The target is a bacterial polymerase nucleotidyl transferase domain-containing protein.

Target sequence: MKVNGTLAISDGALEAFCRKWKIQEFALFGSVLRDDFGPDSDVDVLVSFQPGAEWDLFDVVDMQNELATVFGRKVDLFDRGAVEQSRNPFRRRGILRNARVVYARG

Starting nanobody, numbered sequentially rather than by an antibody scheme: QVQLQESGGGLVQAGGSLRLSCVASGRTIRDDIMVWFRQAPGKERKFVAAIYGSRTAYAESVKGRFTISRDNAKNTVHLQMNSLKPEDTAVYYCHSYDVEDVRYYWGKGTQVTVSS

In silico complex, binder last:
């Protein structure tokens, strides 16, 4: 799929990643959705996990490593549950209201 | 306000050693996951090593040669790189995750060049 004017990713690679890591929804947010996205910009992703997924912070590192291959650049992965529990309401709203879903399990 | 600053990169001959440091300012990194990534010219950024508490993890290509460590008193993470190879040539980036504010921080990177 074409993510923005300069970035496209394999739908198959994204689907394989989401199935492997038990992703319920995969969304993009931040600069990847804006005109200021450049060659060195990070990709910010927001994910929710299927019930029963038990991933630790080291699993998150592994997920980010795999996503860097899919996107061809730095990826910062955010768990939706953790975002919803954040004590920073501006950060919470900025992420949750501006995310674009690109994969959802049917 | 939060900054990660890498240092200790440079030019070294194969078989040599370097010690990278990542000093954090603006917050305490004791409870963060701290990660080293590297990016060779024209290549994707790749995981090198991570530390969280006493737990560490390494990419297979660096196991036995690289050691990640943390000095909480100096708010610093280190990467000791021994037995360096030309394929270790890359920009090395420090990375942290702030669980409480749901933010990632990246350093600007430090160049490591290993000549044969």
């Amino acid at each position: 799929m074409k993510v923005n004017g300069t970035l496209a990713i394999s739908d198959g690679a994204l689907e394989a990643f989401c199935r492997k890591w038990k992703i319920q929804e995969f969304a993009l947010f931040g600069s990847v959705l804006r005109d200021d996205f450049g060659p060195d910009s990070d990709v910010d992703v927001l994910v929710s996990f299927q019930p029963g997924a038990e991933w630790d912070l080291f699993d998150v590192v592994d997920m980010q490593n795999e996503l860097a291959t899919v996107f061809g650049r730095k990826v910062d992965l955010f768990d939706r549950g953790a975002v919803e529990q954040s004590r920073n309401p501006f950060r919470r709203r900025g992420i949750l209201r501006n995310a674009r879903v690109v994969y959802a399990r049917g | 306000q939060v900054q990660l600053q890498e240092s200790g990169g440079g030019l070294v001959q194969a078989g040599g050693s370097l010690r990278l440091s990542c000093v954090a300012s603006g917050r305490t990194i004791r409870d963060d996951i701290m990660v080293w990534f590297r990016q060779a010219p024209g290549k994707e950024r790749k995981f090198v090593a991570a530390i969280y508490g006493s737990r560490t993890a390494y990419a297979e290509s660096v196991k036995g040669r690289f050691t990640i460590s943390r000095d909480n008193a100096k708010n610093t993470v280190h990467l000791q790189m021994n037995s360096l190879k030309p394929e270790d040539t890359a920009v090395y980036y420090c990375h942290s995750y702030d669980v409480e504010d749901v933010r990632y921080y990246w350093g600007k990177g430090t160049q490591v060049t290993v000549s044969s």

All structures and binding outcomes here were computed, and none was measured in an experiment.

## Variant 1: Y97D

Y97, in the binder's CDR3, rested against L57 on a target helix. With Y97D, predicted binding was reduced, and the starting design remained the reference. The variant could not be placed reliably on the target. A short, charged aspartate was probably a poor substitute for an aromatic ring beside a leucine.

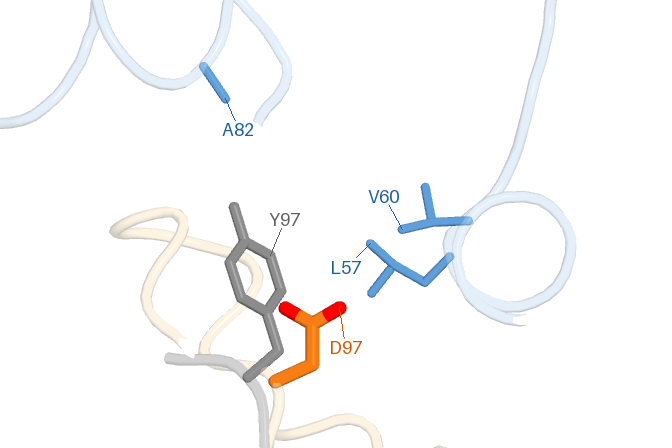
Y97D laid onto the reference pose near target L57, V60 and A82, with the old side chain gray, the new one orange and target residues blue. These views use one predicted model apiece and draw its polar contacts as dashes; a bond that most other predictions lack is treated as absent in the text.

## Variant 2: A57K

A57K lengthened a CDR2 residue that touched the target's F58. Predicted binding was essentially unchanged, so the mutation was not kept. The lysine still met F58 and added a salt bridge to target D62, while binder V99 reached target L57. The cost of immobilizing and partly desolvating a flexible lysine may have cancelled the benefit.

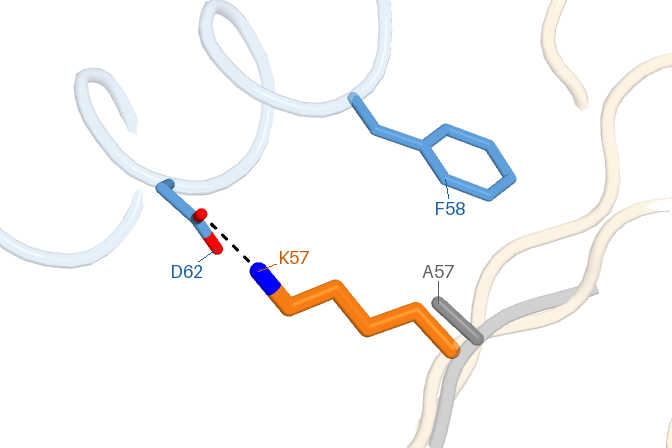
A57K with target F58 and D62.

## Variant 3: Y97R

Y97R put a long, positive side chain in place of the tyrosine lying against target L57. This variant ranked worse than the reference. No dependable pose emerged, and since both charges had now hurt, the likelier problem was losing the ring's contact with the leucine.

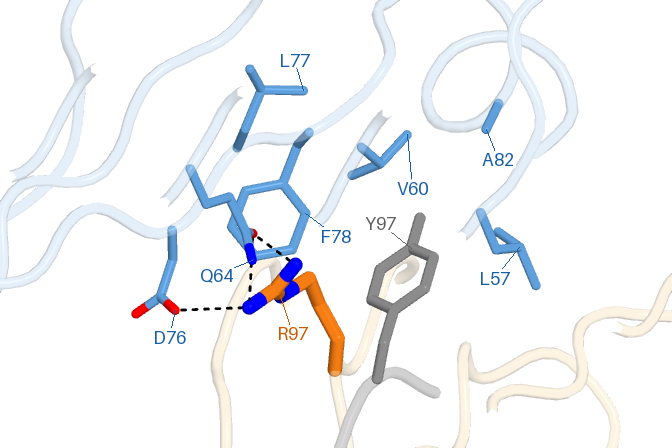
Y97R among target L57, V60, Q64, F78 and A82.

## Variant 4: Y104W

The binder's CDR3 residue Y104 lay against target Q64, D76, L77 and F78, hydrogen bonding to Q64 and the L77 backbone. Y104W was superior by the score and became the reference.

Tryptophan preserved both hydrogen bonds and the packing with Q64, D76 and F78, and it reached target V60 while leaning less on L77. Binder F37 also met target N65. The larger ring probably filled this space between helix and strand more fully while still offering a hydrogen bond donor.

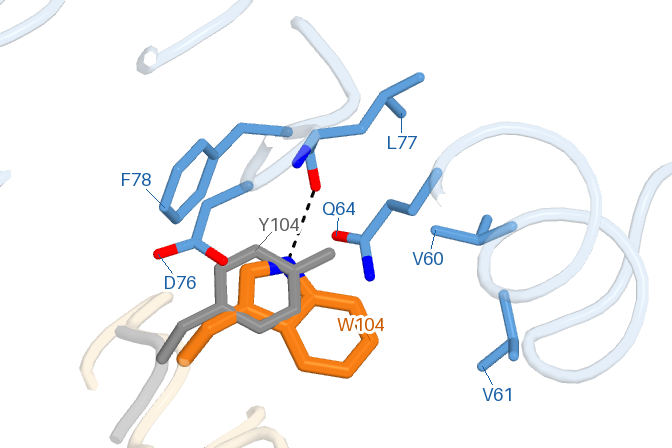
Y104W with target V60, Q64, D76, L77 and F78.

## Variant 5: Y97E

Y97E replaced the binder's ring next to target L57 with glutamate. Predicted binding was greatly reduced, and the mutation was dropped. The binding pose was again uncertain. Extra length evidently did not make a carboxylate suitable for this hydrophobic neighbor.

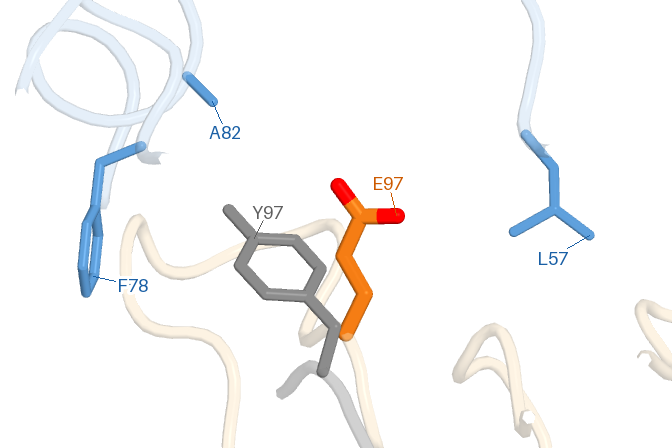
Y97E near target L57, F78 and A82.

## Variant 6: R55F

In CDR2, R55 formed a salt bridge with target D56 and leaned on target F58. R55F was expected to hurt binding and was set aside. Its placement was too uncertain to read contacts from. Phenylalanine can stack with another ring but cannot form a salt bridge, so the pairing with D56 was the probable loss.

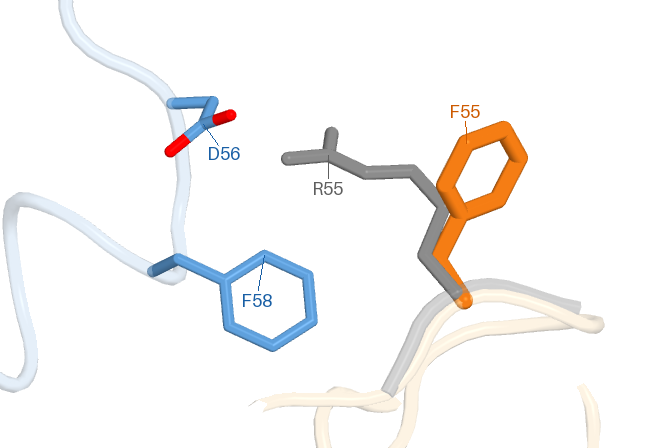
R55F laid onto the reference pose beside target D56 and F58.

## Variant 7: D101Y

D101Y changed a CDR3 aspartate that hydrogen bonded to target N88 in the reference. The variant was inferior by the score. With no trustworthy pose, the cause stayed unclear, though the bulky ring may have broken that bond or disturbed the loop.

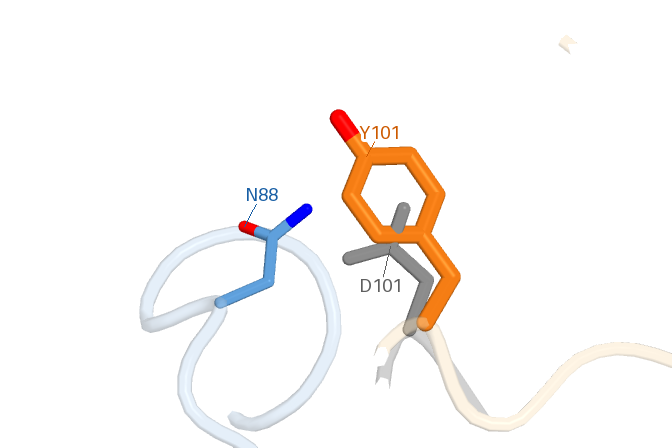
D101Y beside target N88.

## Variant 8: I33M

I33, in CDR1, touched the target's L57 and F58 in the reference. I33M improved predicted binding and was carried forward with Y104W.

Methionine held those contacts and extended to target V61. In the binder's framework, K46 gained a hydrogen bond to target T69 and the F47 backbone gained one to N65, although F37 left N65. A longer, unbranched side chain probably molded better to the helix's hydrophobic face.

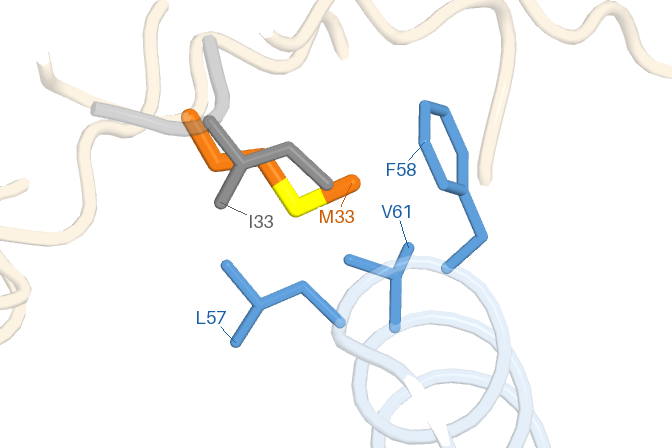
I33M with target L57, F58 and V61.

## Variant 9: Y52R

Y52R altered the CDR2 tyrosine that covered target L57 and F58. It ranked worse, leaving the reference in place. Arginine still touched both residues, and binder V102 picked up target A82, but the hydrogen bonds from binder K46, F47 and H95 to target T69, N65 and Q64 disappeared. An imperfect fit here may have shifted the nanobody along the helix.

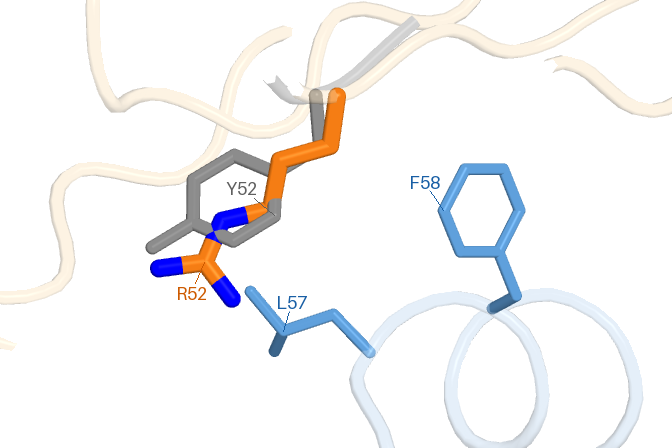
Y52R against target L57 and F58.

## Variant 10: R103G

The binder's R103, in CDR3, sat against target R91, bringing like charges together. Removing the side chain through R103G sharply reduced predicted binding, and the variant was discarded.

Glycine only grazed target F78 and R91. Binder V102 gained target A82, but K46 and F47 lost their hydrogen bonds to target T69 and N65. Any relief from repulsion was apparently outweighed by lost packing or a floppier loop.

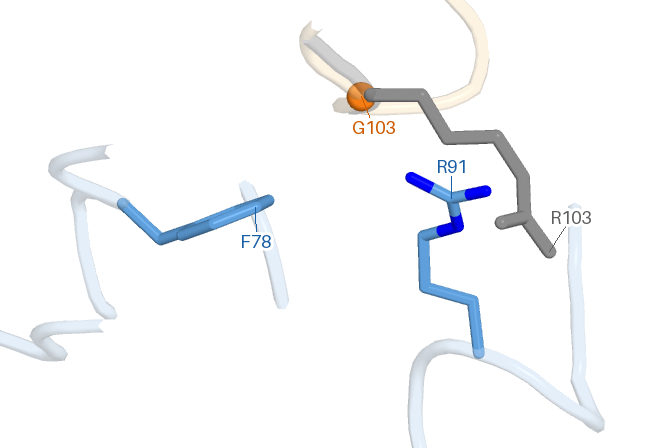
R103G near target F78 and R91.

## Variant 11: I51V

I51V trimmed a CDR2 residue that had only marginal contact with target F58. The mutation was expected to help, and it joined I33M/Y104W in the reference. Valine was just as peripheral to F58, so the contacts did not explain the gain. A subtle adjustment of CDR2 was one possibility.

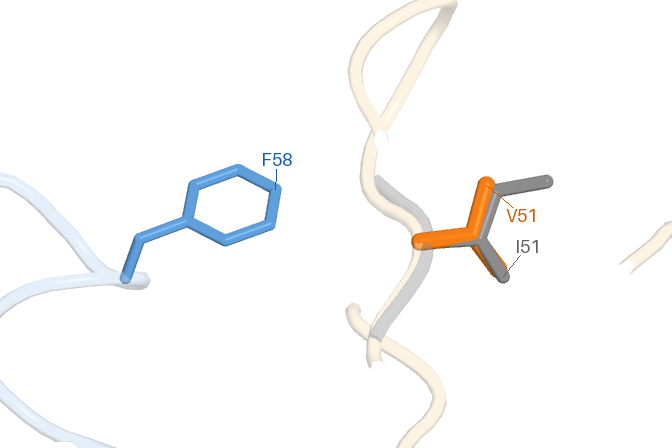
I51V near target F58.

## Variant 12: A57E/Y97D

A57E/Y97D introduced acids where binder A57 touched target F58 and binder Y97 touched target L57. The pair ranked far worse than the reference and gave no reliable pose. Y97D had already hurt alone in the starting design. Glutamate might also have been repelled by target D62, but its share could not be separated.

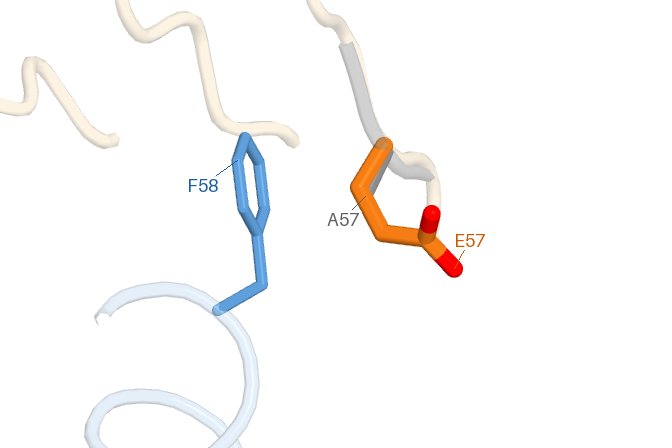
A57E laid onto the reference pose beside target F58.

## Variant 13: Y52H

Y52H offered a smaller, more polar ring in place of the tyrosine on target L57 and F58. By the score, it was far inferior. Histidine retained both contacts, yet binder E44 left target A68 and G72, and binder K46 lost a hydrogen bond to the target's N65 backbone. As with arginine, a local mismatch seemed to unsettle distant framework contacts.

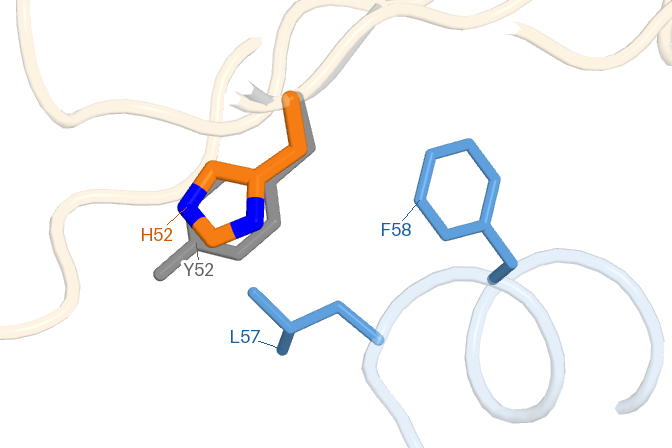
Y52H against target L57 and F58.

## Variant 14: W104F

The binder's W104 contacted target V60, Q64, D76 and F78 and hydrogen bonded to Q64 and the L77 backbone. With W104F, predicted binding fell steeply, so tryptophan stayed.

Phenylalanine touched D76, L77 and F78 but missed V60 and Q64 and made neither hydrogen bond. Binder E44 and K46 also lost their holds on target G72 and N65. Taken with tyrosine, this suggested that the site rewarded both ring size and a polar group.

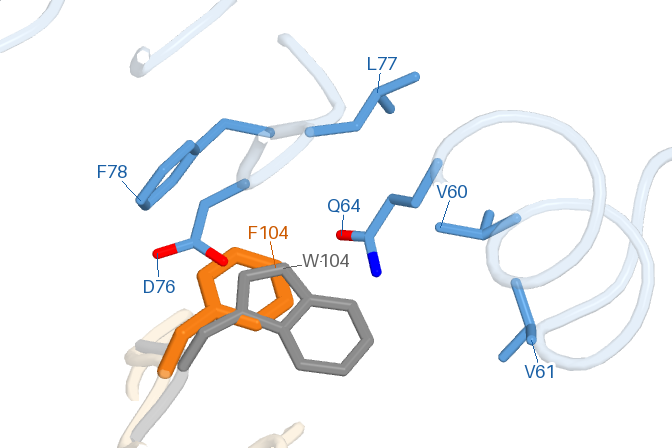
W104F with target V60, Q64, D76, L77 and F78.

## Variant 15: D31N/V51I

D31N/V51I combined a change at CDR1 residue D31, which had no consistent target contact, with a reversal at V51, which skimmed target F58. The variant ranked worse and was not adopted. Contacts at both positions stayed as they were and offered no explanation. Undoing the earlier I51V gain could have been responsible, but D31N was never tested alone.

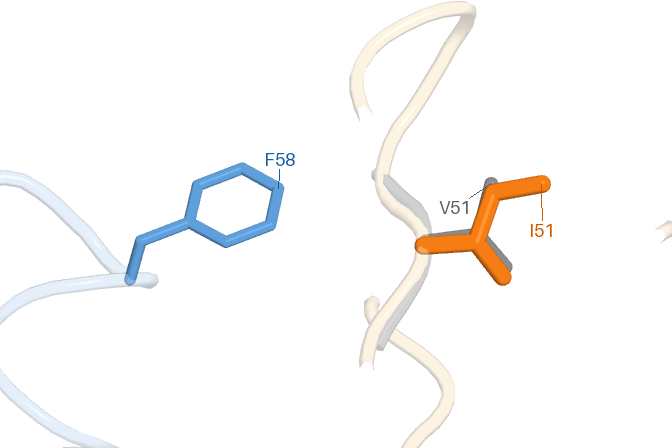
V51I near target F58.

## Variant 16: Y52W

Y52W enlarged the binder's ring over target L57 and F58. This mutation was expected to hurt considerably, and tyrosine was retained. Tryptophan touched both residues, but binder E44 and K46 lost the same contacts as with histidine. Since every replacement kept L57 and F58 yet ranked worse, tyrosine's particular shape probably helped seat the whole binder.

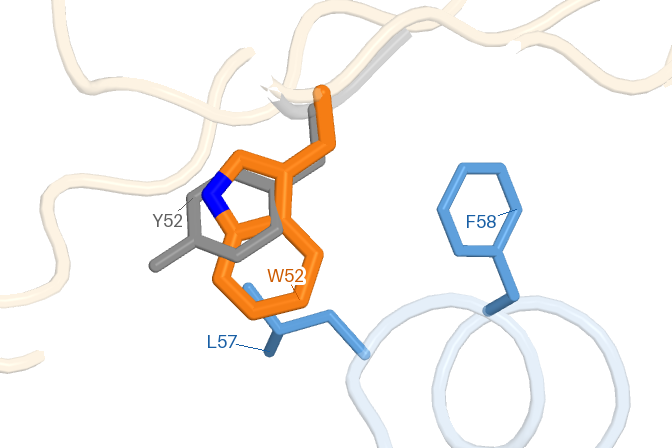
Y52W against target L57 and F58.

## Variant 17: R103K

R103K kept the positive charge on the binder residue lying against target R91. Predicted binding was much reduced, and the reference stood. Lysine still touched R91, but binder F37, E44 and K46 lost contacts with target V61, G72 and the N65 backbone, respectively. It may have lacked the packing of arginine's flat guanidinium group while offering no attraction in return.

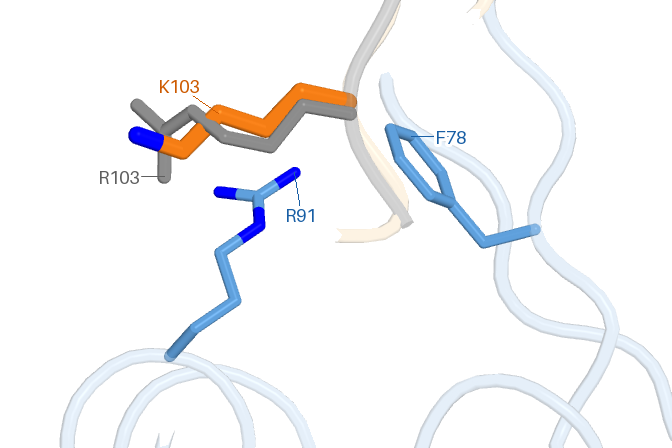
R103K near target F78 and R91.

## Variant 18: A57K/R103D

A57K/R103D changed the binder's alanine on target F58 and its arginine beside target R91. Together they were superior by the score, and both entered the reference.

K57 kept F58 and formed a salt bridge with target D62. D103 stayed against R91 and turned a like-charge encounter into a salt bridge, although binder V102 lost target F78. Unlike glycine or lysine, aspartate supplied both contact and attraction. A57K alone had been neutral in the starting design, which hinted at a role for R103D, but no variant isolated it.

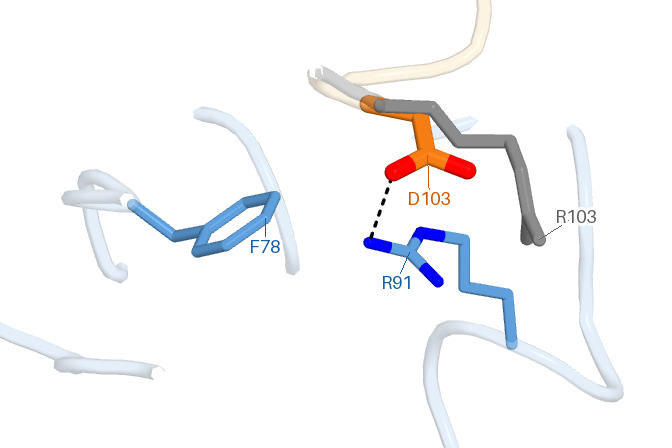
R103D near target F78 and R91.

## Variant 19: Y97L

Y97L exchanged the tyrosine on target L57 for a smaller, hydrophobic residue. It ranked far worse and was rejected. Leucine maintained the L57 contact, but binder M33 lost target V61, and binder E44 lost target A68 and G72. Hydrophobicity alone was therefore not enough, and tyrosine's broad ring, perhaps with its hydroxyl, probably supplied a fit that no replacement matched.

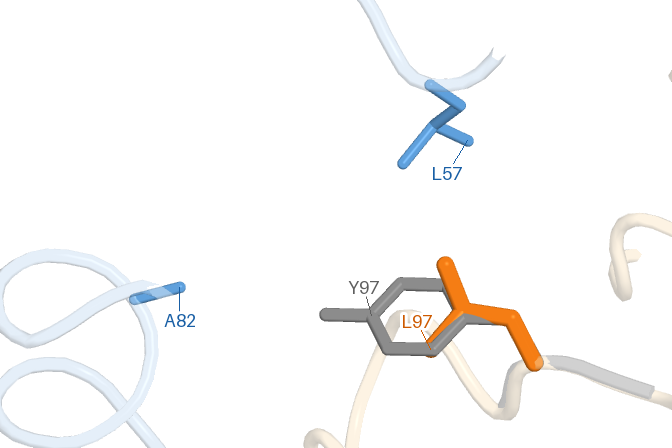
Y97L with target L57 and A82.

## The resulting design

The best design carried I33M/I51V/A57K/R103D/Y104W. It ranked far better than the starting nanobody, and its interface was predicted with confidence.

Final sequence: QVQLQESGGGLVQAGGSLRLSCVASGRTIRDDMMVWFRQAPGKERKFVAAVYGSRTKYAESVKGRFTISRDNAKNTVHLQMNSLKPEDTAVYYCHSYDVEDVDWYWGKGTQVTVSS

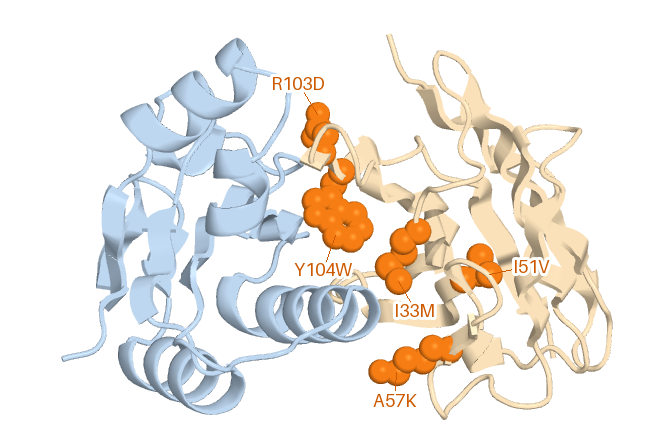
The final complex, with the target pale blue, the binder pale orange and side chains differing from the start as orange spheres.

## What the predictions favored

On the target's hydrophobic patch of L57, F58 and V61, the predictions favored a flexible methionine at binder position 33 and tyrosines at 52 and 97. Between target V60, Q64 and the D76 to F78 strand, they favored a large ring able to hydrogen bond at binder position 104, with tryptophan ahead of tyrosine and phenylalanine. Valine was preferred at binder position 51, for reasons the contacts did not reveal.

Around these sites, the best design matched the target's charges: binder R55 with D56, K57 with D62, and D103 with R91, the last two favored only as a pair. Binder D101 was better left in place than changed to tyrosine. Binder E100 also paired with target R87, and framework residues 44 to 47 met the target from V61 to K74, but these were never mutated.

The predictions argued against charge at binder position 97, any tested replacement of either tyrosine, phenylalanine at 55 or 104, and glycine or lysine at 103. Keeping a local contact was often insufficient, as several variants did so while losing distant framework contacts and ranking worse.